# Substitutions in an antibody Fv designed against an SgcJ/EcaC family oxidoreductase

Target, an SgcJ/EcaC family oxidoreductase from Pseudomonadota (possibly one domain): MSTPHEDEQAIQTLIAQWARAVSAGDLDGILACYAEDVEAYDAIGRLRFQGLEAYGAHWRECMAYCNNGMVFDVHEPRVRVDGDLAVSYFPVRCGGENDKGKEQVGWMRMSSAYQRLNGQWKIVHEHSSVPFDPMTLKIMEDAAP

Starting Fv: VH: QVQLKESGPGLVAPSQSLSITCTVSGFPDTNPGTNWVRQPPGKGLEWLGMILVSPLQFYNSALKSRLSISKDNSKSQVFLKMNSLHTDDTARYYCARNVESFSEYWGQGTTLTVSS VL: DIQMTQSPASLSASVGETVTITCRASGNDEDINAWYQQKQGKSPQLLVYYDDDFADGVPSRFSGSGSGTQYSLKINSLQPEDFGSYYCQHWEDFGLTFGGGTKLEIK

Backbone model:
């Protein structure tokens, strides 16, 4: 029986694995982190995605149109665990590189929920967003931790 | 009022690289995003890619290995680079600013000829 | 990636006639569509988005419609200023595709 500290470390490891898969464009590695019945609120596309078939198709479209090797750095993830449930929340530095190798990046924030299923932690809910300025209705490009 | 203007080299040899600059004026921002579109002589429009505010980049999947889009908000500029040029890349190149999902503001375009 | 079939490729019509241009997408029927007009020697201009919302200043004789993966642009009572090329556009979450275009010539 794992301790809360061991469970927190397992979630931190899952977050790191997920972020590496995103950065590498490893679709199979990304999708392996999710439960079959995941519900996701992505910042791009529809209001919500229900189930891994729908959300997997969304990830596949993203990977088809983006360059491989995205910048995708999780910043100081917070994790809370209670039994077989956990939550995480963190800013993410994301973007790409220009043709001179210089990073062009911005910040978003994510909250995720996890459930231990058959002895393994899986993402059951994921929510990502960027802040916007209500006066201009534009994304706040300068927002950062 | 938003205005866009493309500036490029005009003539480039095959196998070389293209760099085109889109300068945005009226409002010095590239929010909500900028598309690049080309039109070969006598042909239709072809979407090349876009850069969003966050600054995620998405490209025509057939061309993405040769394309790079970047921006410099301090200069109100968006850049298109295309490597390994072919004569088939001869076209008029446009930048266009999105409103929501659609390109409402277009530059006048700049012509690229790829020829030795 | 999305394939767009736009028809007809060219069209001749008289002033006062009604014409219809169609596009068919190979992709998801939940995707968003738009129509652009391009006059000779000019940049494209947005006409219609979300199938039936119009850009500012577009005459009421233009109408759009769509059902599933098939979309139409109709021009009632064609005017001389309406000639040019028309392009449909299909937008996915991360990418765009234009139709092949329709050249509309006035008889």
């Amino acid at each position: 029986m794992s301790t809360p500290h061991e469970d927190e470390q397992a979630i931190q490891t899952l977050i790191a694995q997920w972020a590496r898969a995103v950065s590498a464009g490893d679709l199979d590695g990304i999708l392996a982190c999710y439960a079959e019945d995941v519900e996701a609120y992505d910042a791009i596309g529809r209001l919500r995605f229900q189930g891994l078939e729908a959300y997997g198709a969304h990830w596949r479209e993203c990977m088809a149109y983006c360059n491989n090797g995205m910048v995708f750095d999780v910043h100081e993830p917070r994790v809370r665990v209670d039994g077989d449930l956990a939550v995480s929340y963190f800013p993410v530095r994301c973007g790409g590189e220009n043709d001179k190798g210089k990073e062009q990046v911005g910040w978003m924030r994510m909250s995720s929920a996890y459930q231990r299923l058959n002895g393994q932690w899986k993402i059951v809910h994921e929510h990502s967003s960027v802040p916007f300025d209500p006066m201009t209705l534009k994304i706040m490009e300068d927002a950062a931790p | 009022q938003v205005q866009l203007k493309e500036s490029g080299p005009g003539l480039v040899a095959p196998s070389q690289s293209l760099s085109i600059t889109c300068t945005v004026s009226g409002f010095p921002d590239t929010n909500p995003g900028t598309n690049w579109v080309r039109q070969p002589p006598g042909k239709g429009l072809e979407w090349l890619g876009m850069i969003l505010v966050s600054p995620l980049q998405f490209y025509n999947s057939a061309l993405k290995s040769r394309l790079s889009i970047s921006k410099d908000n301090s200069k109100s500029q968006v850049f298109l680079k295309m490597n390994s040029l072919h004569t088939d890349d001869t076209a008029r190149y446009y930048c266009a600013r999105n409103v929501e999902s659609f390109s409402e503001y277009w530059g006048q375009g700049t012509t690229l000829t790829v020829s030795s | 990636d999305i394939q767009m079939t736009q028809s007809p490729a060219s069209l001749s019509a008289s002033v006062g006639e009604t014409v219809t241009i169609t596009c068919r997408a190979s992709g998801n029927d939940e995707d968003i569509n738009a129509w652009y007009q391009q006059k000779q020697g000019k940049s494209p201009q947005l006409l219609v988005y979300y199938d039936d919302d119009f850009a500012d200043g577009v005459p009421s004789r233009f109408s759009g419609s769509g059902s599933g993966t098939q979309y139409s642009l109709k021009i009632n009572s064609l005017q001389p200023e309406d000639f040019g090329s028309y392009y449909c556009q299909h937008w996915e979450d991360f990418g765009l595709t234009f139709g092949g275009g329709t050249k509309l010539e006035i008889k």

The site comprised a helical stretch (H58 to Y65), strands including C94 and Q104 to M108, and loop residues such as I44, N67 and E141. Residues labelled heavy or light belong to the antibody, and unlabelled ones to the target; numbering is sequential along each chain. All structures and binding effects here were computed, not measured. Each variant was compared with the incumbent, the best design up to that point.

## Heavy Q to L at position 57

Heavy Q57, in CDR-H2, only grazed Y65, C66, G96, E97 and Q104. Predicted binding was sharply reduced with leucine, and the complex could not be modelled reliably. Such faint contacts did not explain the loss, although a polar amide may suit the nearby backbone better than a hydrocarbon.

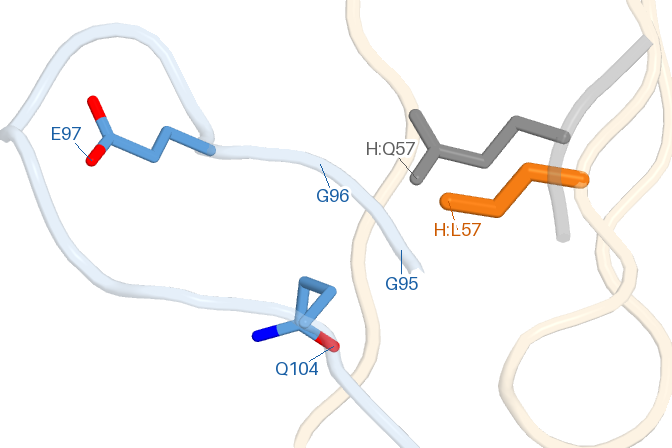
Heavy Q to L at position 57 near G96, E97 and Q104, with the old side chain gray, the new one orange and target residues blue. Only one of the repeated predictions is pictured each time, with dashes for its possible hydrogen bonds; the text counts only contacts that most of the models share.

## Heavy P to F at position 55

Heavy P55, in CDR-H2, rested against Q104 and V105. Phenylalanine was predicted to boost binding, and this variant became the incumbent. The same partners were retained and heavy L56 reached G95, though the heavy I69 backbone lost its hydrogen bond to Q104. The larger ring probably covered the strand more fully.

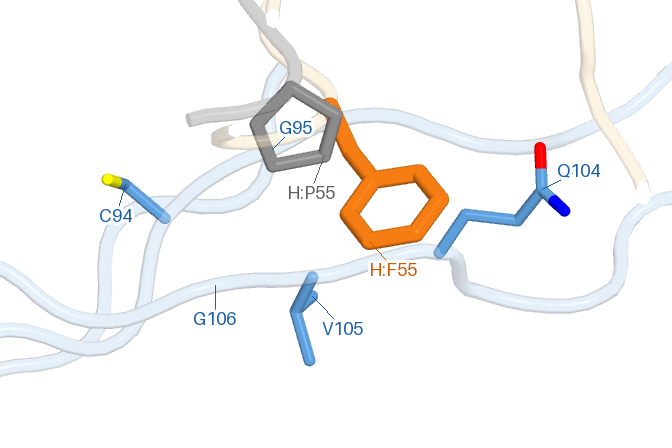
Heavy P to F at position 55, with G95, Q104 and V105.

## Light D to S at position 93

Light D93, in CDR-L3, contacted G45 and hydrogen-bonded to H58 and, through its backbone, to the like-charged E61. Serine was expected to reduce affinity. It kept only the backbone bond, and light F94 lost its own bond to E61. Engaging H58 apparently mattered more than relieving charge repulsion.

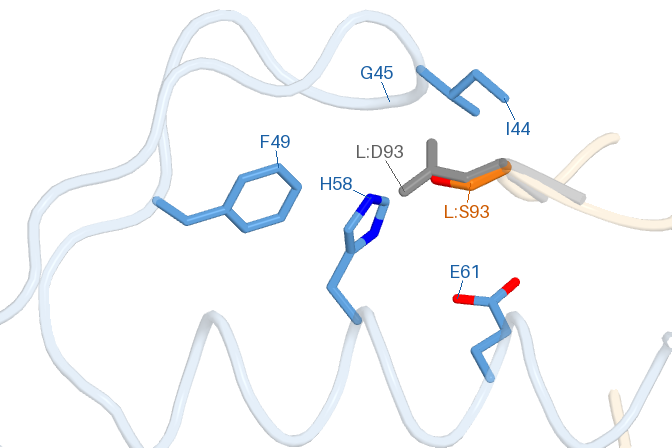
Light D to S at position 93, with G45, H58 and E61.

## Light D to T at position 93

Threonine next replaced the aspartate that contacted G45, H58 and E61. Predicted binding was reduced. Light T93 touched I44 instead, and both its backbone and that of light F94 lost their bonds to E61. A small nonpolar contact seemed a poor exchange for the hydrogen bonds.

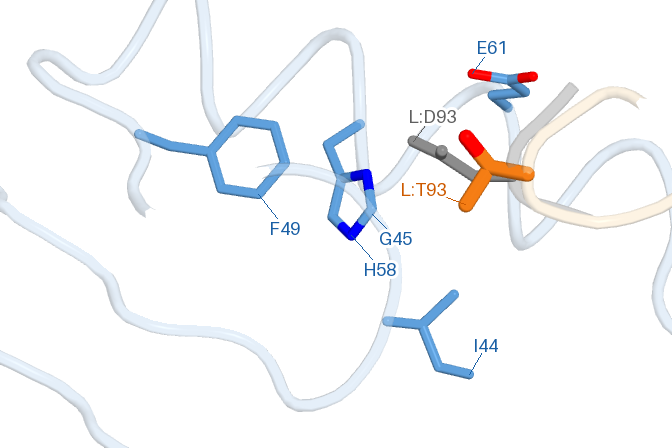
Light D to T at position 93, with I44, H58 and E61.

## Light F to I at position 94

Light F94, in CDR-L3, nestled among I44, H58, E61, C62 and Y65, with a backbone hydrogen bond to E61. Isoleucine was predicted to impair binding. It lost H58 and that bond, and light E92 lost its bond to Y65, although light D93 gained a salt bridge with R46. The smaller side chain probably could not span the patch.

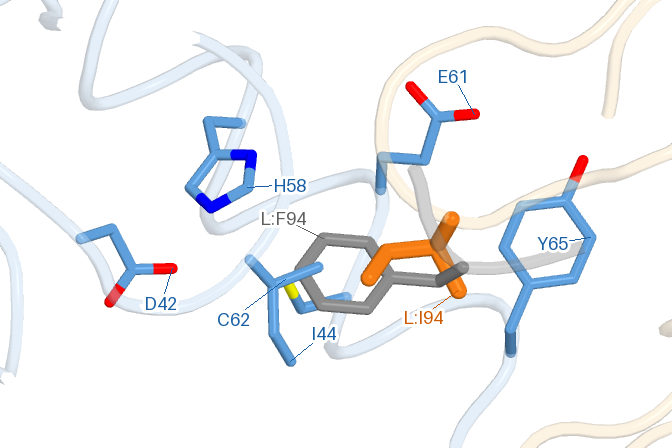
Light F to I at position 94, with I44, H58, C62 and Y65.

## Heavy S to W at position 54

Heavy S54, in CDR-H2, made a backbone-to-backbone hydrogen bond with G106. Tryptophan was predicted to diminish binding. It contacted G106, W107, V130, P131 and I139, and its backbone bonded to E141 instead, while heavy L56 left G95 and light E92 lost its bond to Y65. The bulky indole may have nudged the Fv out of place.

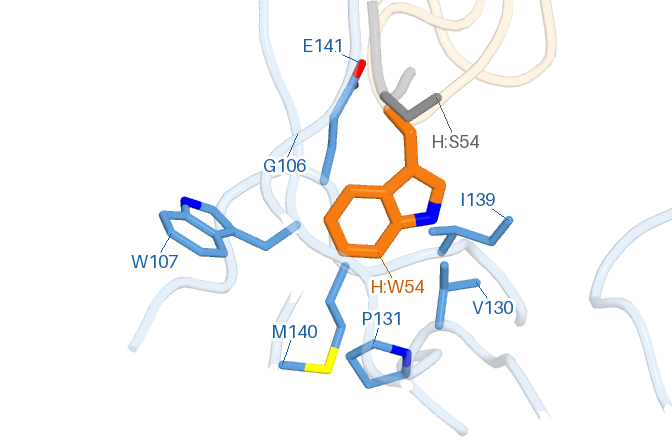
Heavy S to W at position 54, with W107, V130, P131 and I139.

## Heavy Y to G at position 59

Heavy Y59, in CDR-H2, lay against N67 and shared a backbone hydrogen bond with Y65. Glycine was expected to reduce affinity greatly, and no dependable binding mode emerged. Removing the ring probably sacrificed the N67 contact and loosened the bonded backbone.

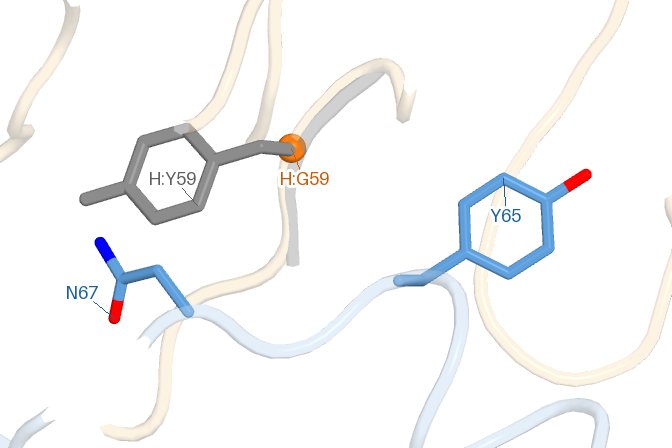
Heavy Y to G at position 59, overlaid on the earlier design's pose, with Y65 and N67.

## Heavy Y to H at position 59

Histidine replaced the same tyrosine beside Y65 and N67. Predicted binding was strongly reduced, and the Fv's placement was uncertain. A smaller, more polar ring may have been unable to support this segment.

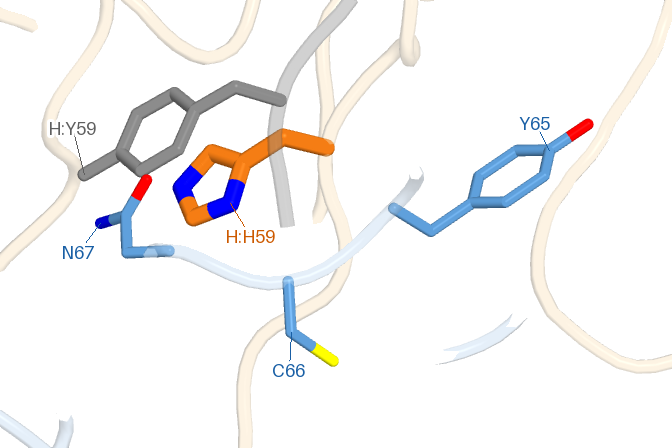
Heavy Y to H at position 59, with Y65, C66 and N67.

## Heavy Y to F at position 59

This substitution removed only the hydroxyl from the ring touching N67. Predicted binding was essentially unchanged, and the incumbent was kept. Both the N67 contact and the backbone bond to Y65 persisted, suggesting that the six-membered ring mattered and the hydroxyl was dispensable.

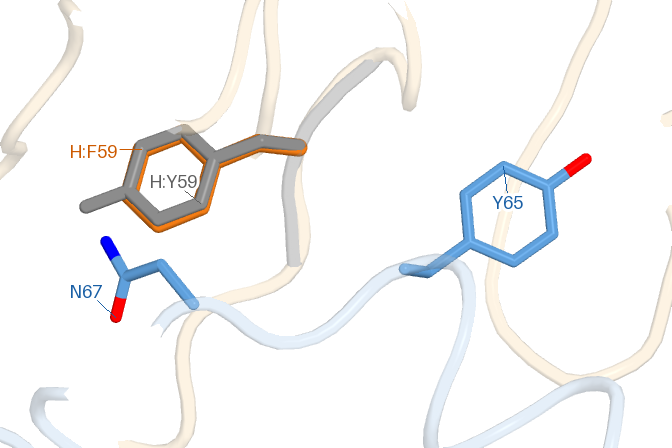
Heavy Y to F at position 59, with Y65 and N67.

## Heavy F to T at position 55

The incumbent's heavy F55 covered Q104 and V105. Threonine was predicted to impair binding severely, leaving no trustworthy model of the complex. Since proline and phenylalanine both fitted, this strand probably preferred a nonpolar ring to a short, hydroxyl-bearing side chain.

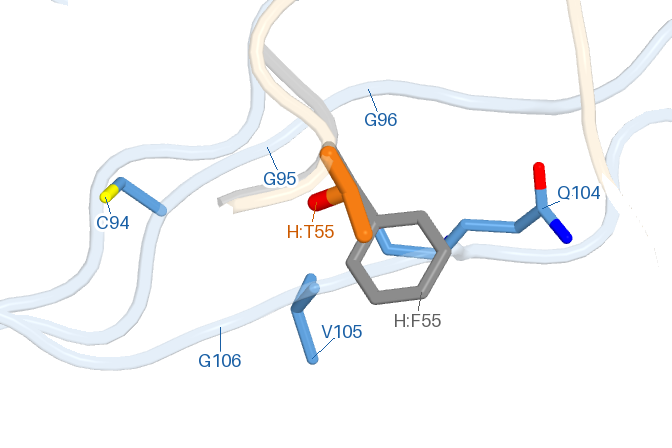
Heavy F to T at position 55, overlaid on the earlier design's pose, with Q104 and V105.

## Light D to Y at position 93

Tyrosine replaced the aspartate next to G45, H58 and E61. Predicted binding was greatly reduced, and the docking was unreliable. Like serine and threonine, it lacked the carboxylate that engaged H58, and its bulk may also have crowded the G45 loop.

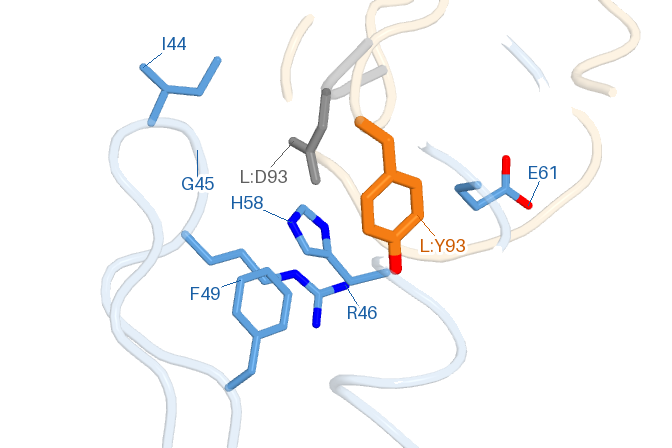
Light D to Y at position 93, with G45, H58 and E61.

## Heavy S to I at position 54

Isoleucine replaced the serine whose backbone bonded to G106. Predicted binding was improved, and this variant, retaining heavy F55, became the incumbent. Heavy I54 contacted C94, G106, M108 and V130, and both touched E141 and bonded to it through the backbone. Heavy K64 also settled against C66 and N67. Isoleucine appeared to fill a largely hydrophobic recess that serine left empty and tryptophan overfilled.

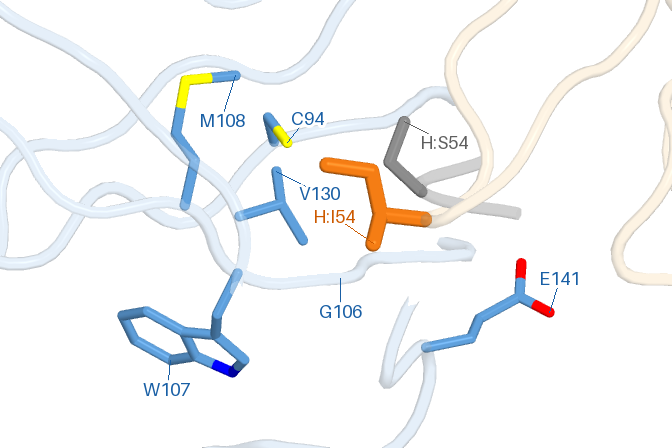
Heavy S to I at position 54, with C94, M108, V130 and E141.

## Heavy F to Y at position 58

Heavy F58, in CDR-H2, leaned on Y65 and C66. Tyrosine was expected to reduce affinity substantially. Its partners stayed the same, so the contacts offered no explanation; burying a hydroxyl without a hydrogen-bond partner was one possible cost.

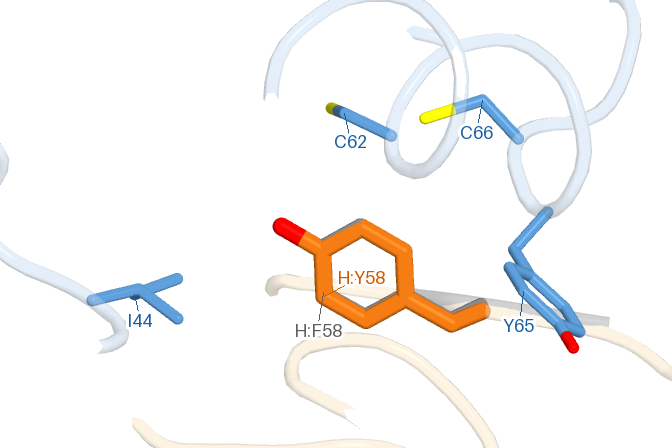
Heavy F to Y at position 58, with I44, C62, Y65 and C66.

## Light F to I at position 94, with heavy I54 present

The ring contacting I44, H58, E61, C62 and Y65 was replaced in the updated incumbent. Isoleucine was again predicted to diminish binding. The backbone bond to E61 survived this time, but heavy I54 lost G106, M108 and its bond to E141. Both isoleucine variants lost contact with H58 at this position, pointing to the ring's reach as the likely advantage.

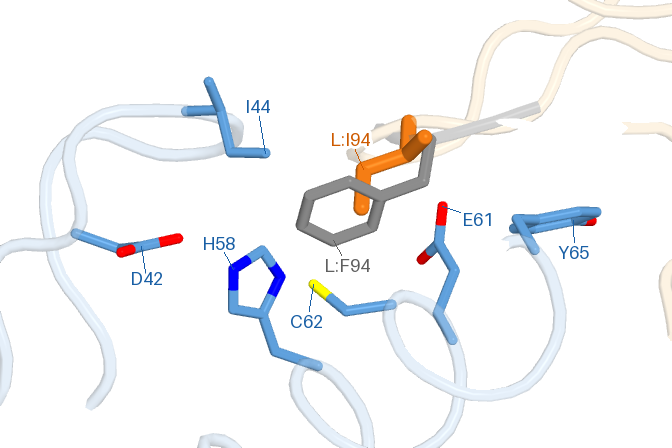
Light F to I at position 94, with I44, H58, E61 and Y65.

## The final design and what the target favored

The best design carried heavy P to F at position 55 and heavy S to I at position 54. Its interface was modelled with confidence, and predicted binding was greatly improved over the start.

Final Fv: VH: QVQLKESGPGLVAPSQSLSITCTVSGFPDTNPGTNWVRQPPGKGLEWLGMILVIFLQFYNSALKSRLSISKDNSKSQVFLKMNSLHTDDTARYYCARNVESFSEYWGQGTTLTVSS VL: DIQMTQSPASLSASVGETVTITCRASGNDEDINAWYQQKQGKSPQLLVYYDDDFADGVPSRFSGSGSGTQYSLKINSLQPEDFGSYYCQHWEDFGLTFGGGTKLEIK

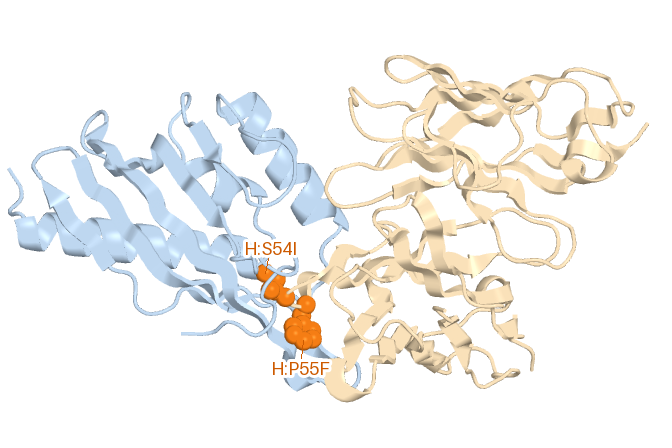
The final complex, with the target pale blue, the Fv pale orange and side chains differing from the start as orange spheres.

CDR-H2 and CDR-L3 carried much of the modelled interface, supported by heavy CDR-H1 near K138 and by heavy framework contacts such as heavy K71 with E141. The predictions favored a medium-sized aliphatic side chain at heavy 54, facing C94, M108 and V130, and phenylalanine at heavy 55, over Q104 and V105. They also favored keeping glutamine at heavy 57, phenylalanine at heavy 58 and either tyrosine or phenylalanine at heavy 59. Around H58, the preferred residues were aspartate at light 93, despite the nearby E61, and phenylalanine at light 94.

The predictions argued against excess bulk at heavy 54, threonine at heavy 55, leucine at heavy 57, an added hydroxyl at heavy 58, glycine or histidine at heavy 59, and light-chain substitutions that gave up contact with H58.